The target is the DUF995 domain-containing protein from Gemmobacter tilapiae.

Target sequence: MVLASPVLAQETPLTIEEFDALVTGRKMDHFNWGQSDPYGAEVYLPNRTVRWAFTADECVDGTYYERDGAICFNYEGRMGEICWHYWRDGADSLTGRPTSDPADSLLYQMRPSTQKLACLGPDVGV

Starting minibinder sequence: PLWEAWRQFFRENRRYQRLLRRAMKLHERGELSDEEFERRKDRLTKRFQRARRRFLEELRAYKEQ

Predicted structure:
Amino acid sequence: MVLASPVLAQETPLTIEEFDALVTGRKMDHFNWGQSDPYGAEVYLPNRTVRWAFTADECVDGTYYERDGAICFNYEGRMGEICWHYWRDGADSLTGRPTSDPADSLLYQMRPSTQKLACLGPDVGV
Amino acid sequence: PLWEAWRQFFRENRRYQRLLRRAMKLHERGELSDEEFERRKDRLTKRFQRARRRFLEELRAYKEQ
């Protein structure tokens, strides 16, 4: 037994409380790793409600909640539940991985958006 | 059909991420040239964009009903 070796700390995913604090009131563009154009955006509203925008004028409403240490989203239209692990990526950004993805998959990237989302009206993003 | 379209779209997101990582590993090991890597990335991007377009079409049809 090697008792002198240190155990390196592993970064755990954000809790839902940490996620709330980081995203509520913001719009976050979502990127596949290595892409400069987002594949969509999400606005995070009070009380763990969201709107997912596929484009500026194509949105679906949803909510999120914690389940088994993951942050799970459910959207109107019987989209099914999608669960994620998230990590902070700097002061105002996140990376994420769906819980159903292999652990060695590239992380999705989420960054604050300055775009207006038509689904919320032209002046939501002050 | 909307539920199935969403699952297909998200499966394509996961496929893109997985296959791009595989290509990156090959490239880092010198087993793909820069040109070969960019071609793979371009093909993966095109397939993902087709899947996204299909889902948006299904979503629009759902909202119109």

Every structure and binding outcome described here came from computational prediction, and none was measured.

The first design carried F9S, in helix 1 of the binder, where F9 had made no consistent contact with the target. Predicted affinity increased greatly, and this design became the template for further substitutions. S9 made no consistent contact either, but binder W6 now reached target V60 and Y75, and binder R7 hydrogen-bonded to the backbone of target R78. Removing the bulky ring may have helped indirectly, by letting its neighbors settle differently.

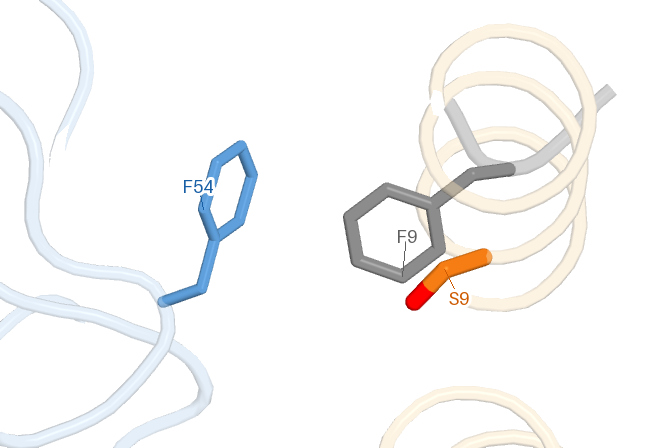
F9S near target F54, with the old side chain in gray, the new one in orange and the target in blue. Here and below, any dashes link polar atoms that lie close in one sampled model; a bond that most other predictions lack is treated as absent in the text.

W6I/R7L altered those neighbors. W6 had rested against target W52, F54, V60, Y75 and M79, while R7 had touched M79 as well as bonding to R78. The pair was predicted to be very harmful. I6 kept only F54 and M79, and L7 lost the hydrogen bond. Isoleucine probably covered too little of this hydrophobic patch, and a leucine side chain has no hydrogen-bond donor.

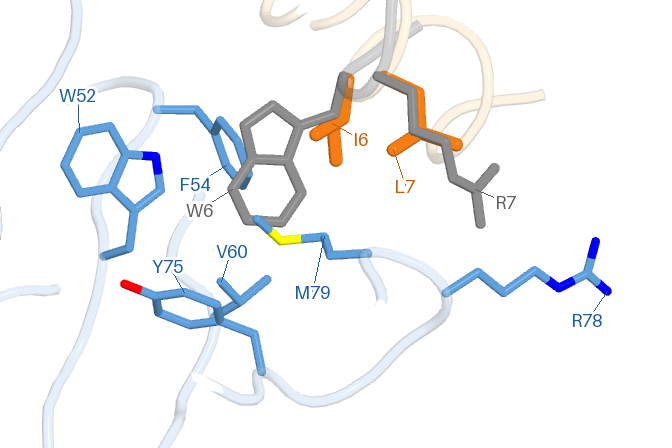
W6I/R7L with target W52, F54, V60, Y75, R78 and M79.

In W3L/Q17F, the original tryptophan had lain against target V60, E76 and G77, and the glutamine had touched N32 and Y108 while bonding to the backbone of W33 and L106. Predicted affinity decreased sharply. The binder could no longer be placed reliably on the target, so there were no new contacts to explain the result.

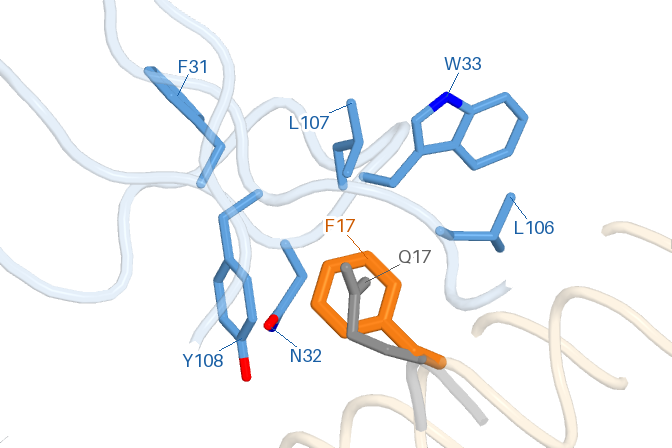
Q17F with target F31, N32, W33, L106, L107 and Y108.

F10W/F48Y changed a phenylalanine on each helix. F10 had sat among target Y39, W84, P98 and Y108, and F48, on helix 2, against N32 and Q35. The substitutions were predicted to boost binding, and both entered the template. W10 kept the old partners and added target I82, while Y48 added a hydrogen bond to Q35. A larger ring plausibly suited the hydrophobic site and a hydroxyl the polar one, though neither was tested alone.

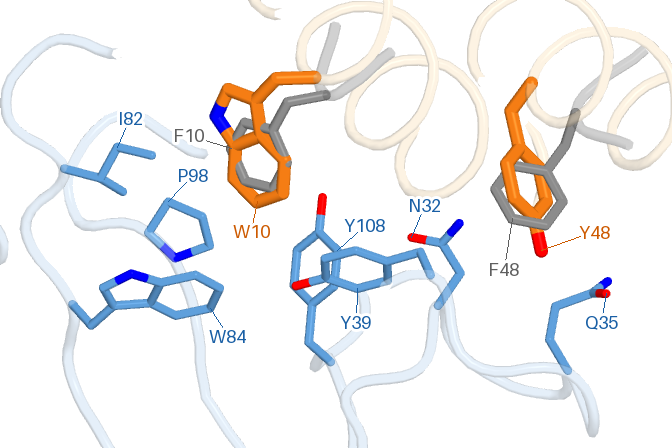
F10W/F48Y with target N32, Q35, Y39, I82, W84, P98 and Y108.

Next came R7E/N13T. R7 had bonded to the backbone of target R78, and N13 to target N32. This design was predicted to diminish binding strongly. E7 had no lasting contact, and T13 lay against target Y108 without the bond to N32. Either loss could have mattered, since glutamate cannot donate to a backbone carbonyl and threonine lacks the reach of the asparagine amide.

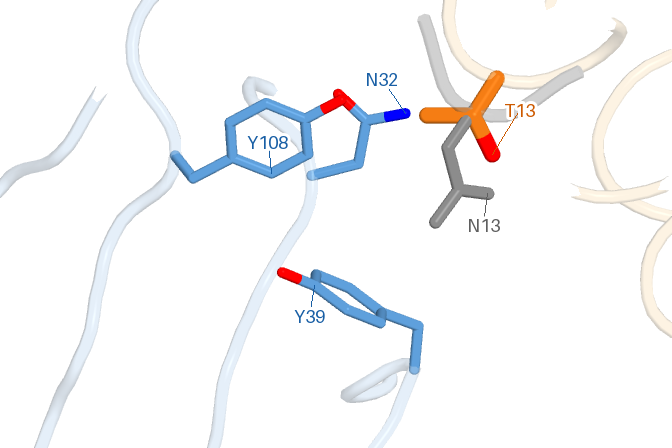
N13T with target N32, Y39 and Y108.

W3Y/Y48D replaced a tryptophan that now touched target F54, G77, R78 and M79, and the tyrosine beside N32 and Q35. A large decrease in predicted affinity followed. Y3 retained only R78 and M79, while D48 merely grazed N32 and made no bond to Q35. Smaller side chains probably left both patches less well covered.

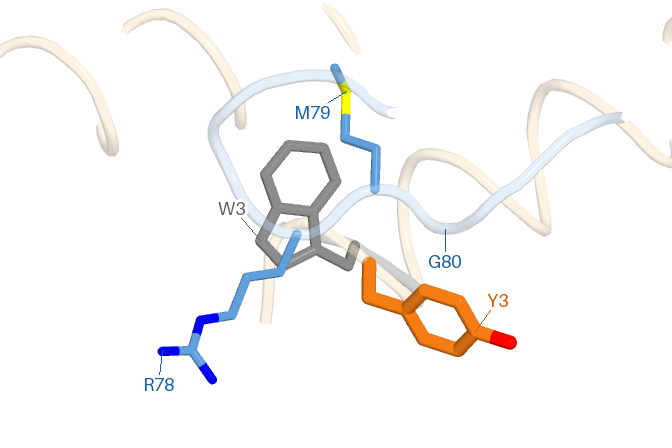
W3Y with target R78, M79 and G80, the old binder overlaid on the new pose.

W10I/Q17M exchanged the tryptophan lodged among target Y39, I82, W84, P98 and Y108, and the glutamine bonded to the backbone of W33, L106 and L107. The combination was predicted to be harmful. I10 lost steady contact with the target, and M17 stayed against much the same surface as the glutamine but without its hydrogen bonds. Lost aromatic bulk, lost polar bonds or both may have been responsible.

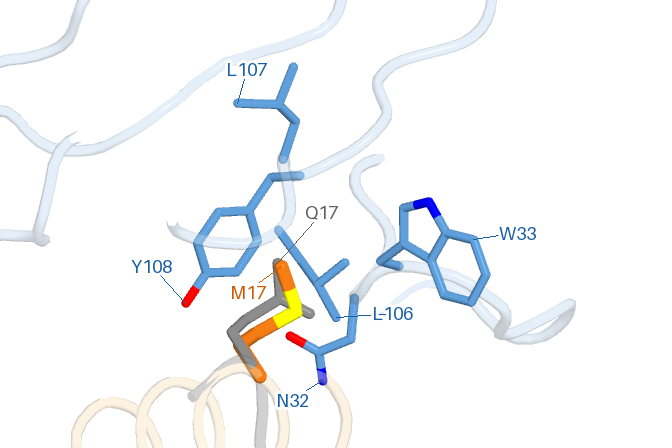
Q17M with target N32, W33, L106, L107 and Y108.

R14E/R52A replaced two arginines. R14 had formed a hydrogen bond to target S100 and a salt bridge with D101, and R52 had bonded to the backbone of target Y39 and F54. The change was predicted to be harmless but brought no gain, so the template stayed. E14 still touched D101, and A52 had no regular partner. These polar links may have been worth little, as is common where water competes for them.

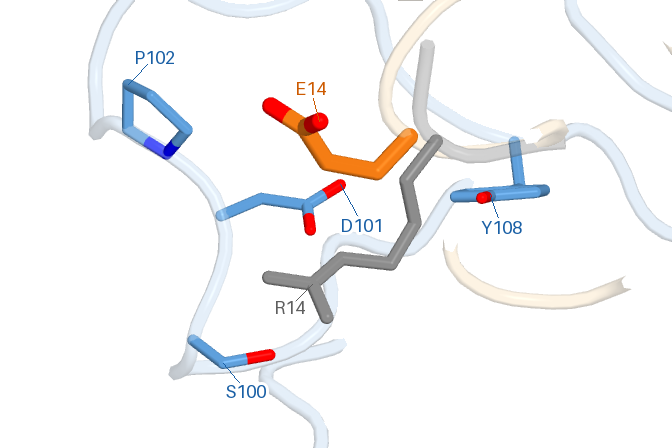
R14E with target S100, D101, P102 and Y108.

L56H changed a helix 2 leucine that had leaned on target T55. Predicted affinity was essentially unchanged, and the template kept leucine. H56 only brushed T55, suggesting that close packing here contributed little.

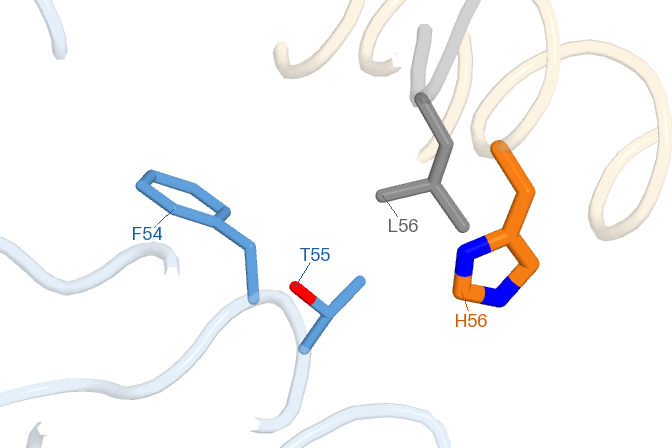
L56H with target F54 and T55.

In R21Y/L59M, the arginine had lain along target D104, S105 and L106, bonding to the D104 backbone, and the leucine had touched F54 and E58. Predicted affinity increased, and both substitutions joined the template. Y21 covered the same loop without the hydrogen bond, and M59 met target T55. Binder L2 also gained target F54, and binder W6 gained Y39 and W52. Better packing may explain the gain, but it could not be assigned to either substitution.

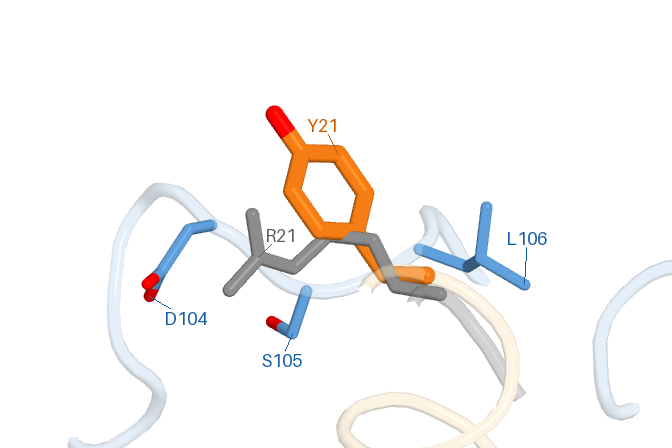
R21Y with target D104, S105 and L106.

Y16E/Q49L followed. Y16 had rested on target N32 and Q35, bonding to Q35 and the W33 backbone, whereas Q49 had scarcely reached Q35. The design was predicted to diminish binding severely. E16 made no lasting contact, L49 skimmed target D37, and the binder shifted, with its W3 and W6 both leaving target M79. Loss of the well-connected tyrosine seemed the likelier cause, although it was not isolated.

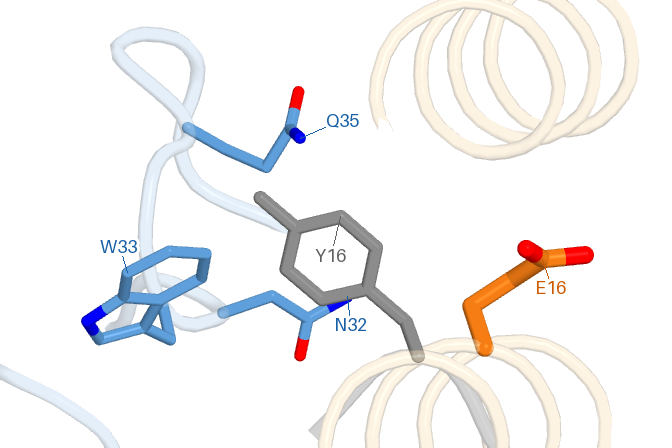
Y16E with target N32, W33 and Q35.

L2I/M24E altered opposite ends of helix 1, where L2 had touched target F54, and M24 target W33 and L106. Predicted affinity decreased steeply. I2 made only glancing contact with target E58, and E24 kept L106 but lost W33. A charge beside these hydrophobic side chains was probably costly, and the lost F54 contact may have added to the cost.

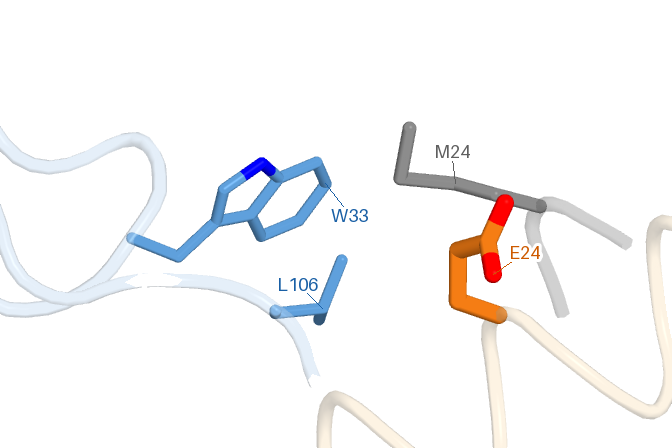
M24E with target W33 and L106.

With N13E/R18N, the residues replaced were an asparagine that had bonded to target N32 and touched Y108, and an arginine at the fringe of target P102, D104 and S105. The pair was predicted to be highly harmful. No dependable model of the complex emerged, leaving the cause open, though a longer, charged side chain may have fitted poorly at position 13.

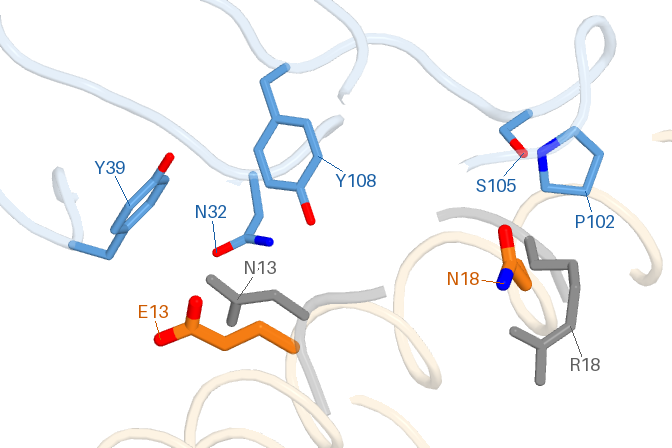
N13E/R18N with target N32, Y39, P102, S105 and Y108.

W6F changed only the tryptophan lying against target Y39, W52, F54 and M79. It was predicted to diminish binding. F6 held on to just F54 and M79, as isoleucine had earlier. The broad indole ring therefore seemed necessary to span this patch, and aromatic character alone was not enough.

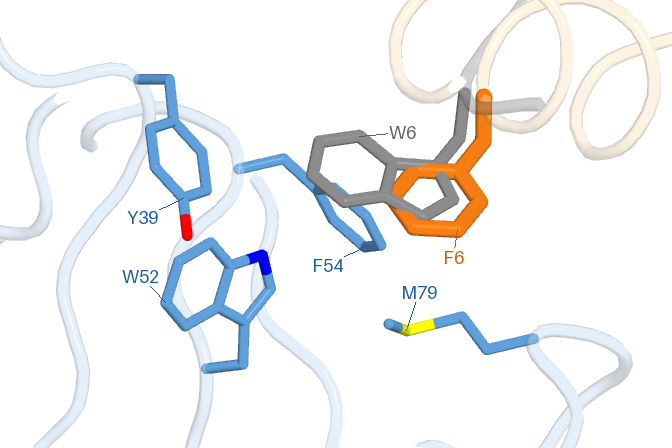
W6F with target Y39, W52, F54 and M79.

L20I/Q49S replaced a leucine set against target W33 and L106, and the glutamine at the edge of target Q35. The predicted result was a large decrease in affinity. I20 lost L106, S49 had no stable contact, and binder Q17 lost its packing and its backbone-to-backbone bond with L106. Branching nearer the backbone may have disturbed the fit to this loop, although a role for position 49 could not be excluded.

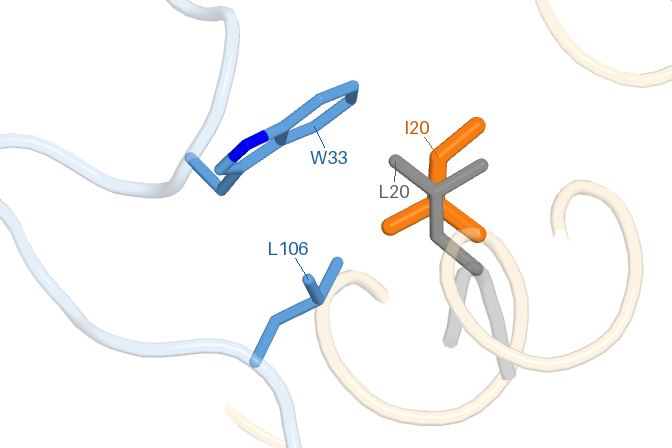
L20I with target W33 and L106.

N13D swapped an amide for a carboxylate where the asparagine had touched target N32 and Y108 and bonded to N32 through both side chain and backbone. This substitution alone was predicted to be very harmful. D13 kept a bond to N32 but lost the backbone bond and the Y108 contact. Because the two residues are so alike in shape, the site appeared to prefer a neutral amide, consistent with the threonine and glutamate designs.

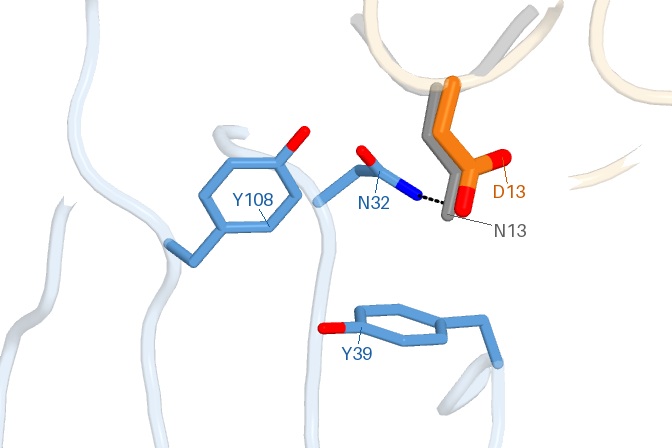
N13D with target N32, Y39 and Y108.

The best design overall was the template carrying F9S/F10W/R21Y/F48Y/L59M. Its interface was modelled with confidence, and its predicted affinity was far above that of the starting binder.

Final sequence: PLWEAWRQSWRENRRYQRLLYRAMKLHERGELSDEEFERRKDRLTKRYQRARRRFLEEMRAYKEQ

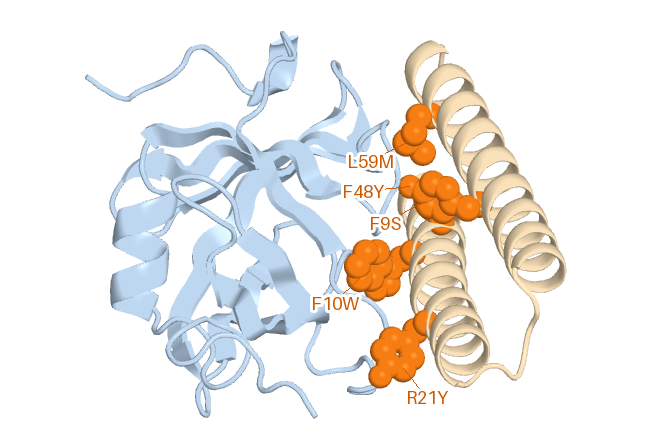
The final complex, with the target in pale blue, the binder in pale orange and the side chains of F9S/F10W/R21Y/F48Y/L59M as orange spheres.

The predictions favored a binder whose first helix laid large aromatic side chains on the target's hydrophobic surface: W3 and W6 around target F54 and M79, and W10 among Y39, I82, W84, P98 and Y108. Further along, they favored neutral hydrogen-bonding residues, with N13 facing target N32, Y16 facing W33 and Q35, and Q17 reaching the backbone of W33, L106 and L107. Binder L20 and M24 covered target W33 and L106, Y21 lay along the D104 to L106 loop, and Y48 supported the N32 and Q35 site from helix 2. Serine was preferred to phenylalanine at binder position 9, while positions 14, 52 and 56 tolerated the changes tried.

The predictions disfavored shrinking the tryptophans, replacing the amides at binder positions 13 and 17, isoleucine at 20, and acidic residues at 7, 13, 16, 24 or 48. Of these preferences, only those at positions 6, 9 and 13 rested on single substitutions, and the rest were inferred from pairs.